A binder for the colicin immunity domain-containing protein of Pseudomonas aeruginosa has to cover a largely helical surface where aromatic and aliphatic side chains lie among charged and hydroxyl groups. It must bury the former while replacing the hydrogen bonds that the latter made with water.

The target sequence was: MSKAMVDLAKQLVESKIGGSEFASKFFSQWRAERASGQLRGDDKNLGSCLSELFSLADSCVDGERVNQSDLTEVELRAEVKSTLARFKYI

The starting binder was a nanobody: QVQLQESGGGLVQAGGSLRLSCAASGRAFSRLIMGWFRQAPGKEREFVAAVTKHRAGTYYADSVKGRFTISRDNAKNTVFLQMNSLKPEDTAVYYCAGSSDPFLLEEPEEYDYWGKGTQVTVSS

The two are predicted to dock like this:
């Protein structure tokens, strides 16, 4: 697993990209690393952070909520910022 | 807090089809990433398929890609596995599984909730 997905999350927090672009690029990177066998790693702090970011990115919606777990872009940015701070990437 | 129950297993001829269902009880189903695993006698439990809540989509083991389709119906709290072009090597107990925060979707230890399994037997 690489820090590329953390770097994407930082761009979301800094408002350089929106929620939809963040989620799309996050999953493209995740798929690429899955296909190349790079998702495993020994960095437990990074692994735990990426697990939370995966769930947050998967929950982002562009329109009306369908499920209570759905996140708007504003909510997503706030949750991602909190996650990055807890895992000390910001 | 989530209970999972599989159904739809049975005996089928090679080349045939089966559809497995996994009913979930509990209010958290829409927050779970759902998967199917299988275990043949004397083998380790292996990943079959996963479906996420929304954007990340569906994922399959190479051995089943193009033959199996995972889907979910959040209104019915149910996940499905459509199995086509079945082969004798697909014979196994099939398990439904769920997790709120998986990252390695193919790893059984990433899943918190498990059904009791349903037997699928494919005869030649």
């Amino acid at each position: 697993m690489s820090k590329a997905m953390v770097d994407l999350a930082k761009q979301l927090v800094e408002s350089k990209i929106g929620g939809s672009e963040f989620a799309s690029k996050f999953f493209s990177q995740w798929r690429a690393e899955r296909a190349s066998g790079q998702l495993r790693g020994d960095d437990k702090n990074l692994g735990s952070c990426l697990s939370e970011l995966f769930s947050l990115a998967d929950s982002c919606v562009d329109g009306e909520r369908v499920n209570q777990s759905d996140l708007t872009e504003v909510e997503l940015r706030a949750e991602v910022k909190s996650t990055l701070a807890r895992f000390k990437y910001i | 807090q989530v209970q999972l129950q599989e159904s739809g297993g049975g005996l089928v001829q090679a080349g045939g089809s089966l559809r497995l269902s996994c009913a979930a009880s509990g209010r958290a189903f829409s927050r779970l990433i759902m998967g199917w695993f299988r275990q043949a006698p004397g083998k380790e439990r292996e990943f079959v398929a996963a479906v996420t809540k929304h954007r990340a989509g569906t994922y399959y083991a190479d051995s089943v890609k193009g033959r199996f389709t995972i889907s979910r119906d959040n209104a019915k709290n149910t996940v499905f596995l459509q199995m086509n072009s079945l082969k004798p090597e697909d014979t196994a107990v099939y398990y439904c599984a769920g997790s709120s925060d998986p990252f390695l979707l193919e790893e059984p230890e990433e899943y918190d909730y498990w059904g009791k399994g349903t037997q699928v037997t494919v005869s030649s």

Residues are numbered sequentially along each chain, not by an antibody scheme. All structures and changes in binding described here were predicted, and none was measured. Each trial made one mutation in the baseline, the best design up to that point.

The first trial was I33→Y in the binder's CDR1, where isoleucine rested against target F54. The mutation was computed to be strongly unfavorable. No reliable placement of the binder emerged, so new contacts could not be read, but the space beside F54 may have been too small for a ring.

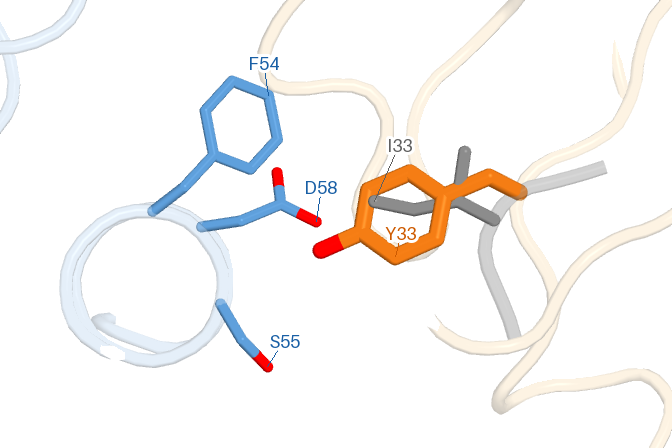
I33→Y near target F54, S55 and D58, with the old side chain gray, the new one orange and target residues blue. Dashes in these pictures mark polar contacts in a single prediction; only those that persist from model to model count as bonds in the text.

In CDR2, binder H54 hydrogen-bonded to target D58 through its backbone alone. H54→L was computed to be favorable and entered the baseline. Leucine kept that bond and added no contact, while binder R55 ceased to lean on target S20. The contacts did not explain the gain.

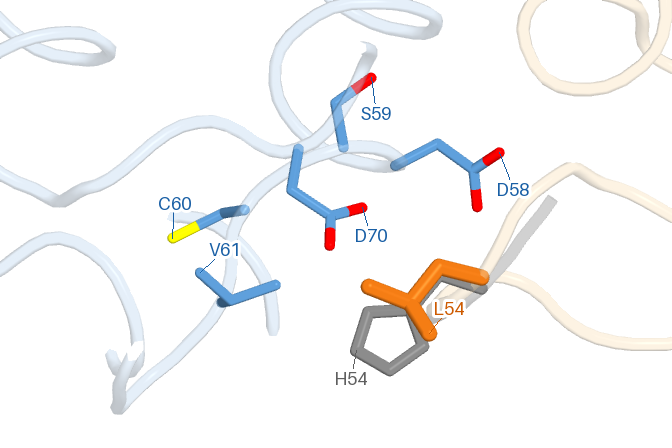
H54→L with target D58, S59, C60, V61 and D70.

Nearby, binder T52 touched target F54 and hydrogen-bonded to D58. For T52→D, the computed change was highly unfavorable, and the complex could not be modelled with confidence. Threonine offers both a methyl group and a hydroxyl donor, whereas aspartate probably forced one negative charge against another.

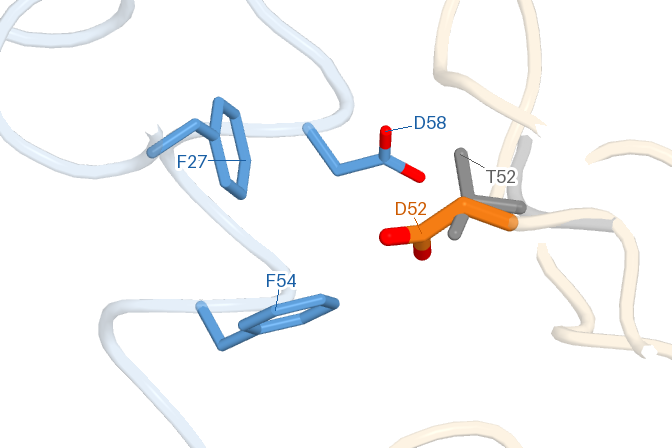
T52→D overlaid on the baseline's pose, with target F27, F54 and D58.

S100→R altered a CDR3 residue whose backbone hydrogen-bonded to target S55. This mutation was computed to be favorable and was carried forward alongside L54. The backbone bond persisted, and the arginine side chain reached no target residue. Binder D101, however, now touched target E52, and binder L104 touched target R40, suggesting an indirect effect on how the loop sat.

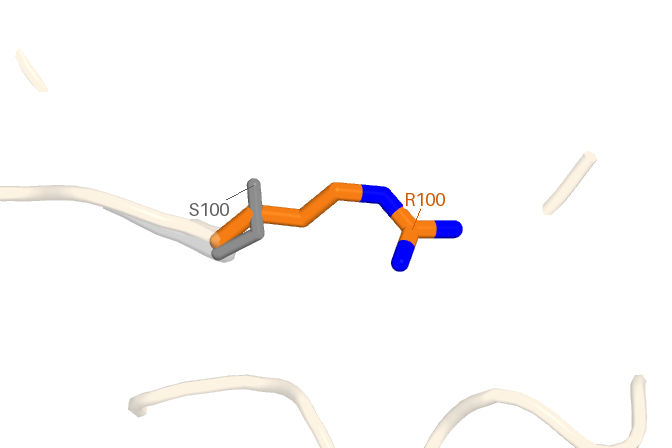
S100→R, with no target residue close enough to be drawn.

The next trial, L104→T, changed that CDR3 leucine, which lay against target L39 and R40. It was computed to be very unfavorable, leaving the binder's position uncertain. A shorter, more polar side chain presumably could not cover L39 and the aliphatic stem of R40.

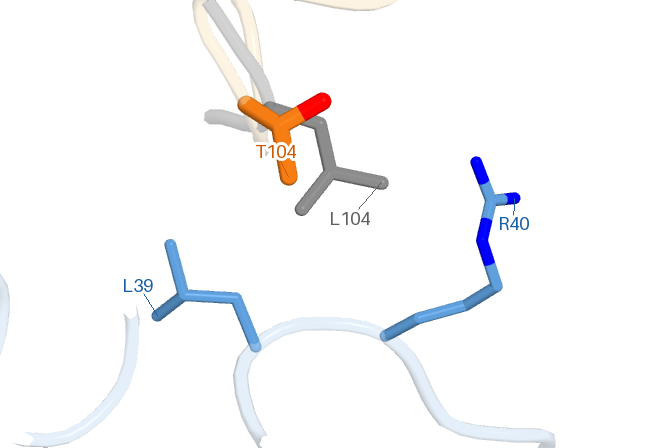
L104→T overlaid on the baseline's pose, with target L39 and R40.

Binder F103, also in CDR3, occupied a pocket formed by target M1, M5, W30, L39, L50, S51 and F54, and its backbone hydrogen-bonded to W30. F103→V proved strongly unfavorable in the computation. No dependable arrangement of the two proteins was found. Valine is hydrophobic too, but was probably too small to fill the pocket.

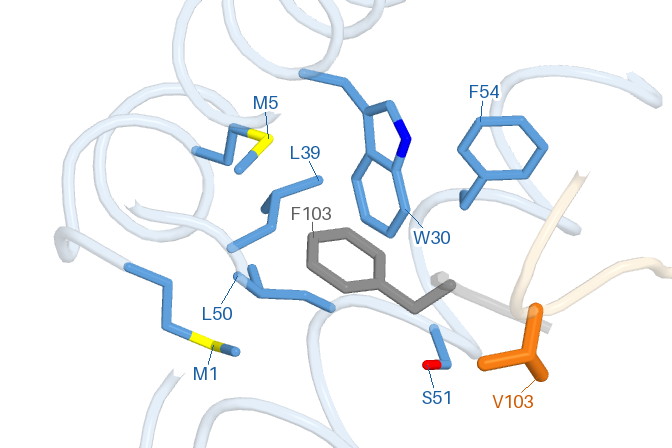
F103→V with target M1, M5, W30, L39, L50, S51 and F54.

In CDR1, R31→K exchanged a binder arginine that only grazed target S69. The computed effect was essentially neutral, and the baseline kept arginine. Lysine brushed S69 just as lightly, so the guanidinium group seemed to contribute little.

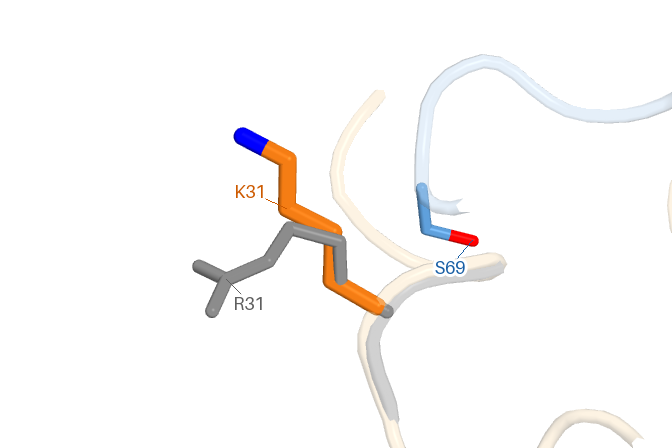
Binder R31→K beside target S69.

Binder K53, in CDR2, hydrogen-bonded to target S59 and to both the side chain and backbone of S55. It also lay along target D58, bonding to it through its own backbone. K53→N was computed to be severely unfavorable and gave no trustworthy model of the complex. Asparagine likely lacked the reach to serve both serines, and it removed a positive charge beside D58.

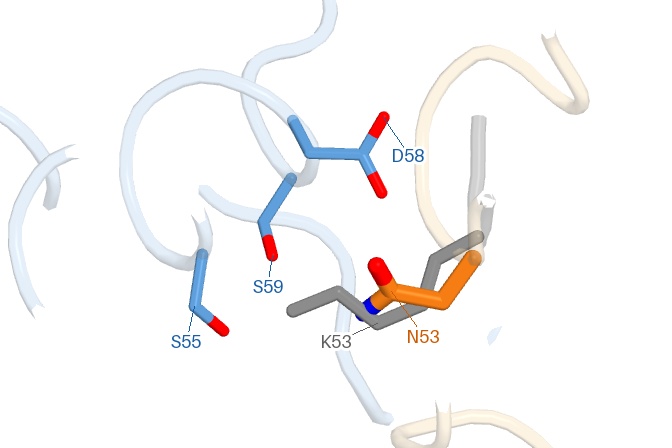
K53→N overlaid on the baseline's pose, with target S55, D58 and S59.

I33→W returned to the binder isoleucine facing target F54. By computation it was highly unfavorable, with no well-defined binding mode. Together with the tyrosine result, this suggested that a large aromatic group crowded the site.

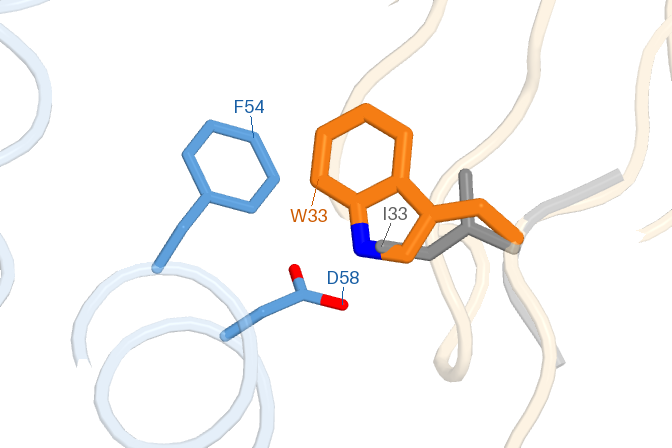
I33→W overlaid on the baseline's pose, with target F54 and D58.

E109→D shortened an acidic CDR3 residue that made only glancing contact with target R40. The mutation was computed to be neither favorable nor unfavorable to any clear degree, and was not kept. Aspartate made no lasting contact with the target, but apparently there had been little to lose.

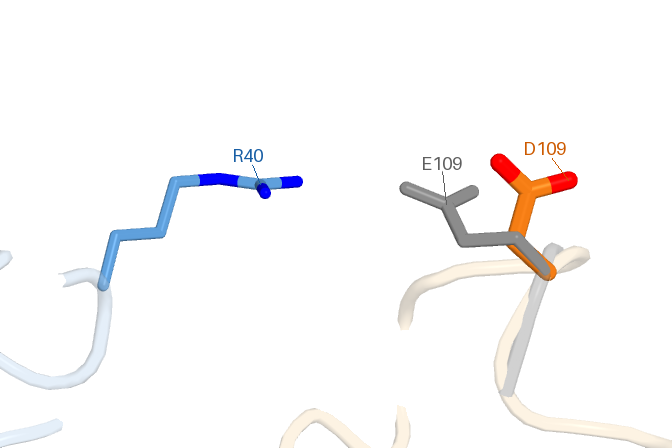
E109→D near target R40.

Binder L54 still engaged target D58 only through its backbone when L54→Y was tried. The result was computed to be strongly unfavorable. Tyrosine kept that bond, touched target S59, V61 and D70, and hydrogen-bonded to N67 and D70. Yet binder K53 lost its bonds to target S55, and binder S30 lost a backbone bond to target S69. Accommodating the ring may have shifted the loops, trading established interactions for less useful ones.

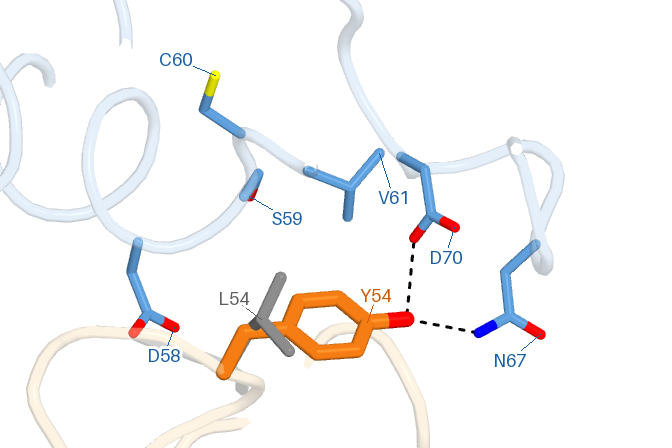
L54→Y with target D58, S59, C60, V61, N67 and D70.

F103→Y added a hydroxyl to the binder ring in the pocket beside target W30. Small as the change was, it was computed to be very unfavorable. Tyrosine still touched target M1, W30 and L39 and hydrogen-bonded to the backbone of G47, but gave up M5, L50, S51, F54 and the backbone bond to W30. Binder S30, K53 and R55 also lost hydrogen bonds. The hydroxyl probably suited the nonpolar pocket poorly and displaced the ring.

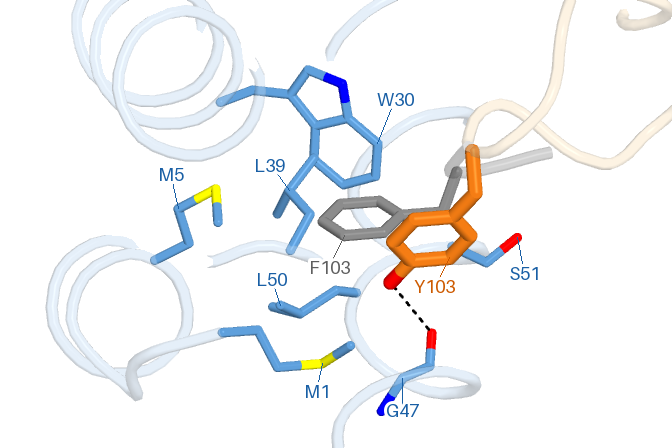
F103→Y with target M1, M5, W30, L39, G47, L50 and S51.

With R31→H, the binder arginine that skimmed target S69 was replaced by a compact ring. The computed change was favorable, and H31 joined L54 and R100 in the baseline. Histidine settled against target Q68 and S69. Its flat ring plausibly fitted this polar loop more closely than the long, flexible chains of arginine or lysine.

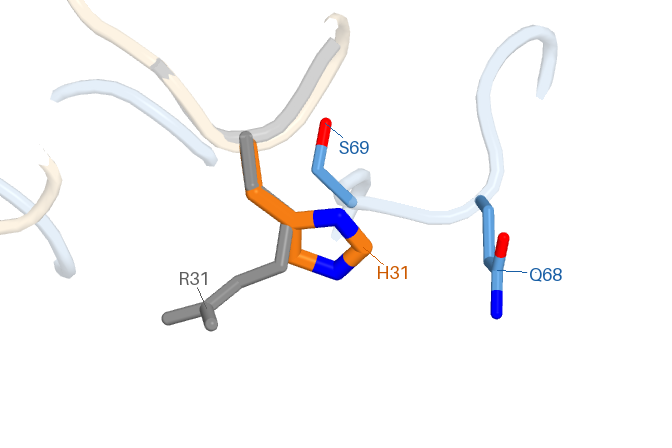
Binder R31→H with target Q68 and S69.

L54→R placed a positive charge at the CDR2 position whose backbone bonded to target D58. It was computed to be unfavorable, though less so than tyrosine. Arginine retained the bond, touched target V61 and formed a salt bridge with D70. The pairing may not have repaid the cost of ordering and desolvating a long charged chain. Both side chains that reached D70 from here had fared worse than leucine.

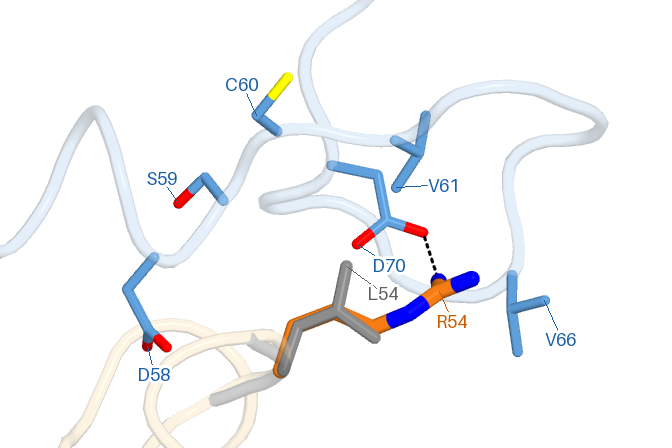
L54→R with target D58, S59, C60, V61, V66 and D70.

I33→N set a polar side chain of about the same size against target F54, in place of the binder's isoleucine. This was computed to be strongly unfavorable, and the docking geometry remained unresolved. Bulk could hardly be the cause here, so the position appeared to need nonpolar character as well as a compact shape.

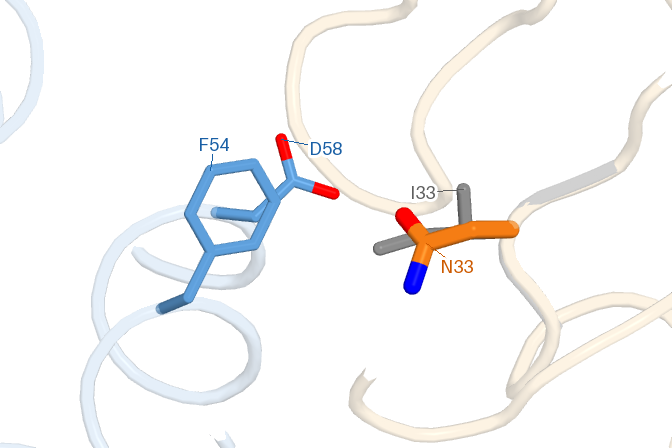
I33→N overlaid on the baseline's pose, with target F54 and D58.

F103→K substituted a flexible cation for the binder ring enclosed by target W30, F54 and their neighbors. The computation found it highly unfavorable. Lysine touched only target G47, abandoning the pocket. Other contacts rearranged: binder T58 gained a backbone bond to target R31 as binder Y59 lost its bond to that residue, and binder R100 released target S55. Burying a charge was likely too costly, and lysine, like valine and tyrosine, could not reproduce the fit of phenylalanine.

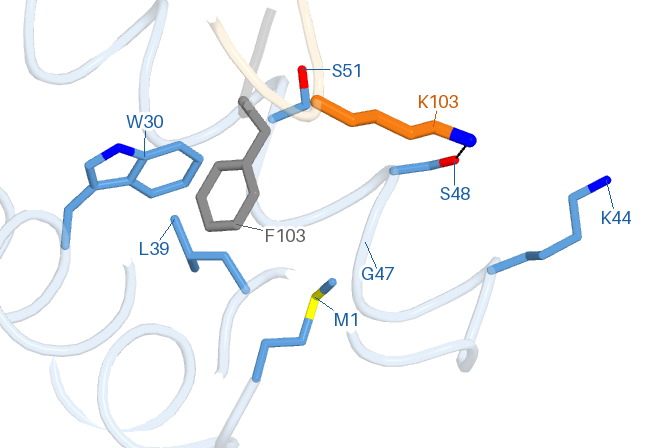
F103→K with target M1, W30, L39, K44, G47, S48 and S51.

In CDR1, binder S30 lay against target N67 and hydrogen-bonded to S69 through its backbone. S30→R was computed to be unfavorable and was set aside. Arginine preserved the backbone bond and gained one to target Q68, but lost the contact with N67. The small serine may simply have nestled better against this loop.

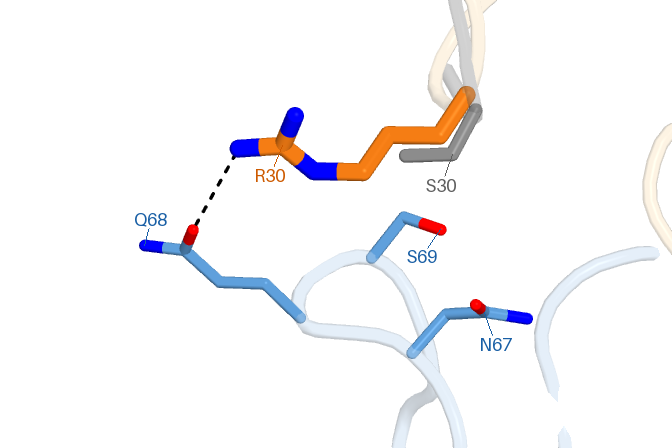
S30→R with target N67, Q68 and S69.

The best design overall carried H54→L, S100→R and R31→H. Its predicted binding was far more favorable than that of the starting nanobody, and its interface was modelled with confidence.

Its sequence was: QVQLQESGGGLVQAGGSLRLSCAASGRAFSHLIMGWFRQAPGKEREFVAAVTKLRAGTYYADSVKGRFTISRDNAKNTVFLQMNSLKPEDTAVYYCAGSRDPFLLEEPEEYDYWGKGTQVTVSS

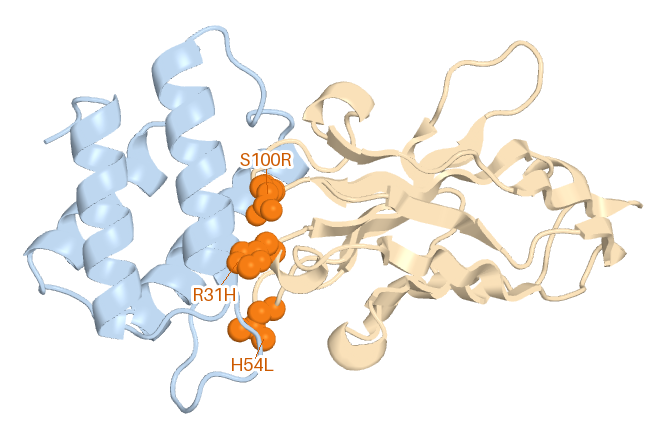
The final complex, with the target pale blue, the binder pale orange and the side chains that differ from the start as orange spheres.

For this target, the predictions favored a hydrophobic anchor beside a polar network. The anchor was binder F103, an unsubstituted aromatic ring in the pocket around target W30 and F54, supported by aliphatic side chains at binder 104 and 33. The network centered on target S55 and D58, which were met by a small hydroxyl-bearing residue at binder 52, a long cationic donor at 53 and the CDR2 backbone. Binder R55, Y59, D101, L105, E106 and E107 also contacted the target, the last two pairing with target R34 and R40, but were not varied.

Around this core, the predictions preferred serine at binder 30, histidine at 31, leucine at 54 and arginine at 100, the last two without direct side-chain contacts. They argued against shrinking the anchor or making it polar, putting bulky or polar groups at 33, shortening 53 or 104, and placing an acid beside target D58. New hydrogen bonds and salt bridges at the rim did not in themselves improve predicted binding, particularly where existing contacts were given up to make them.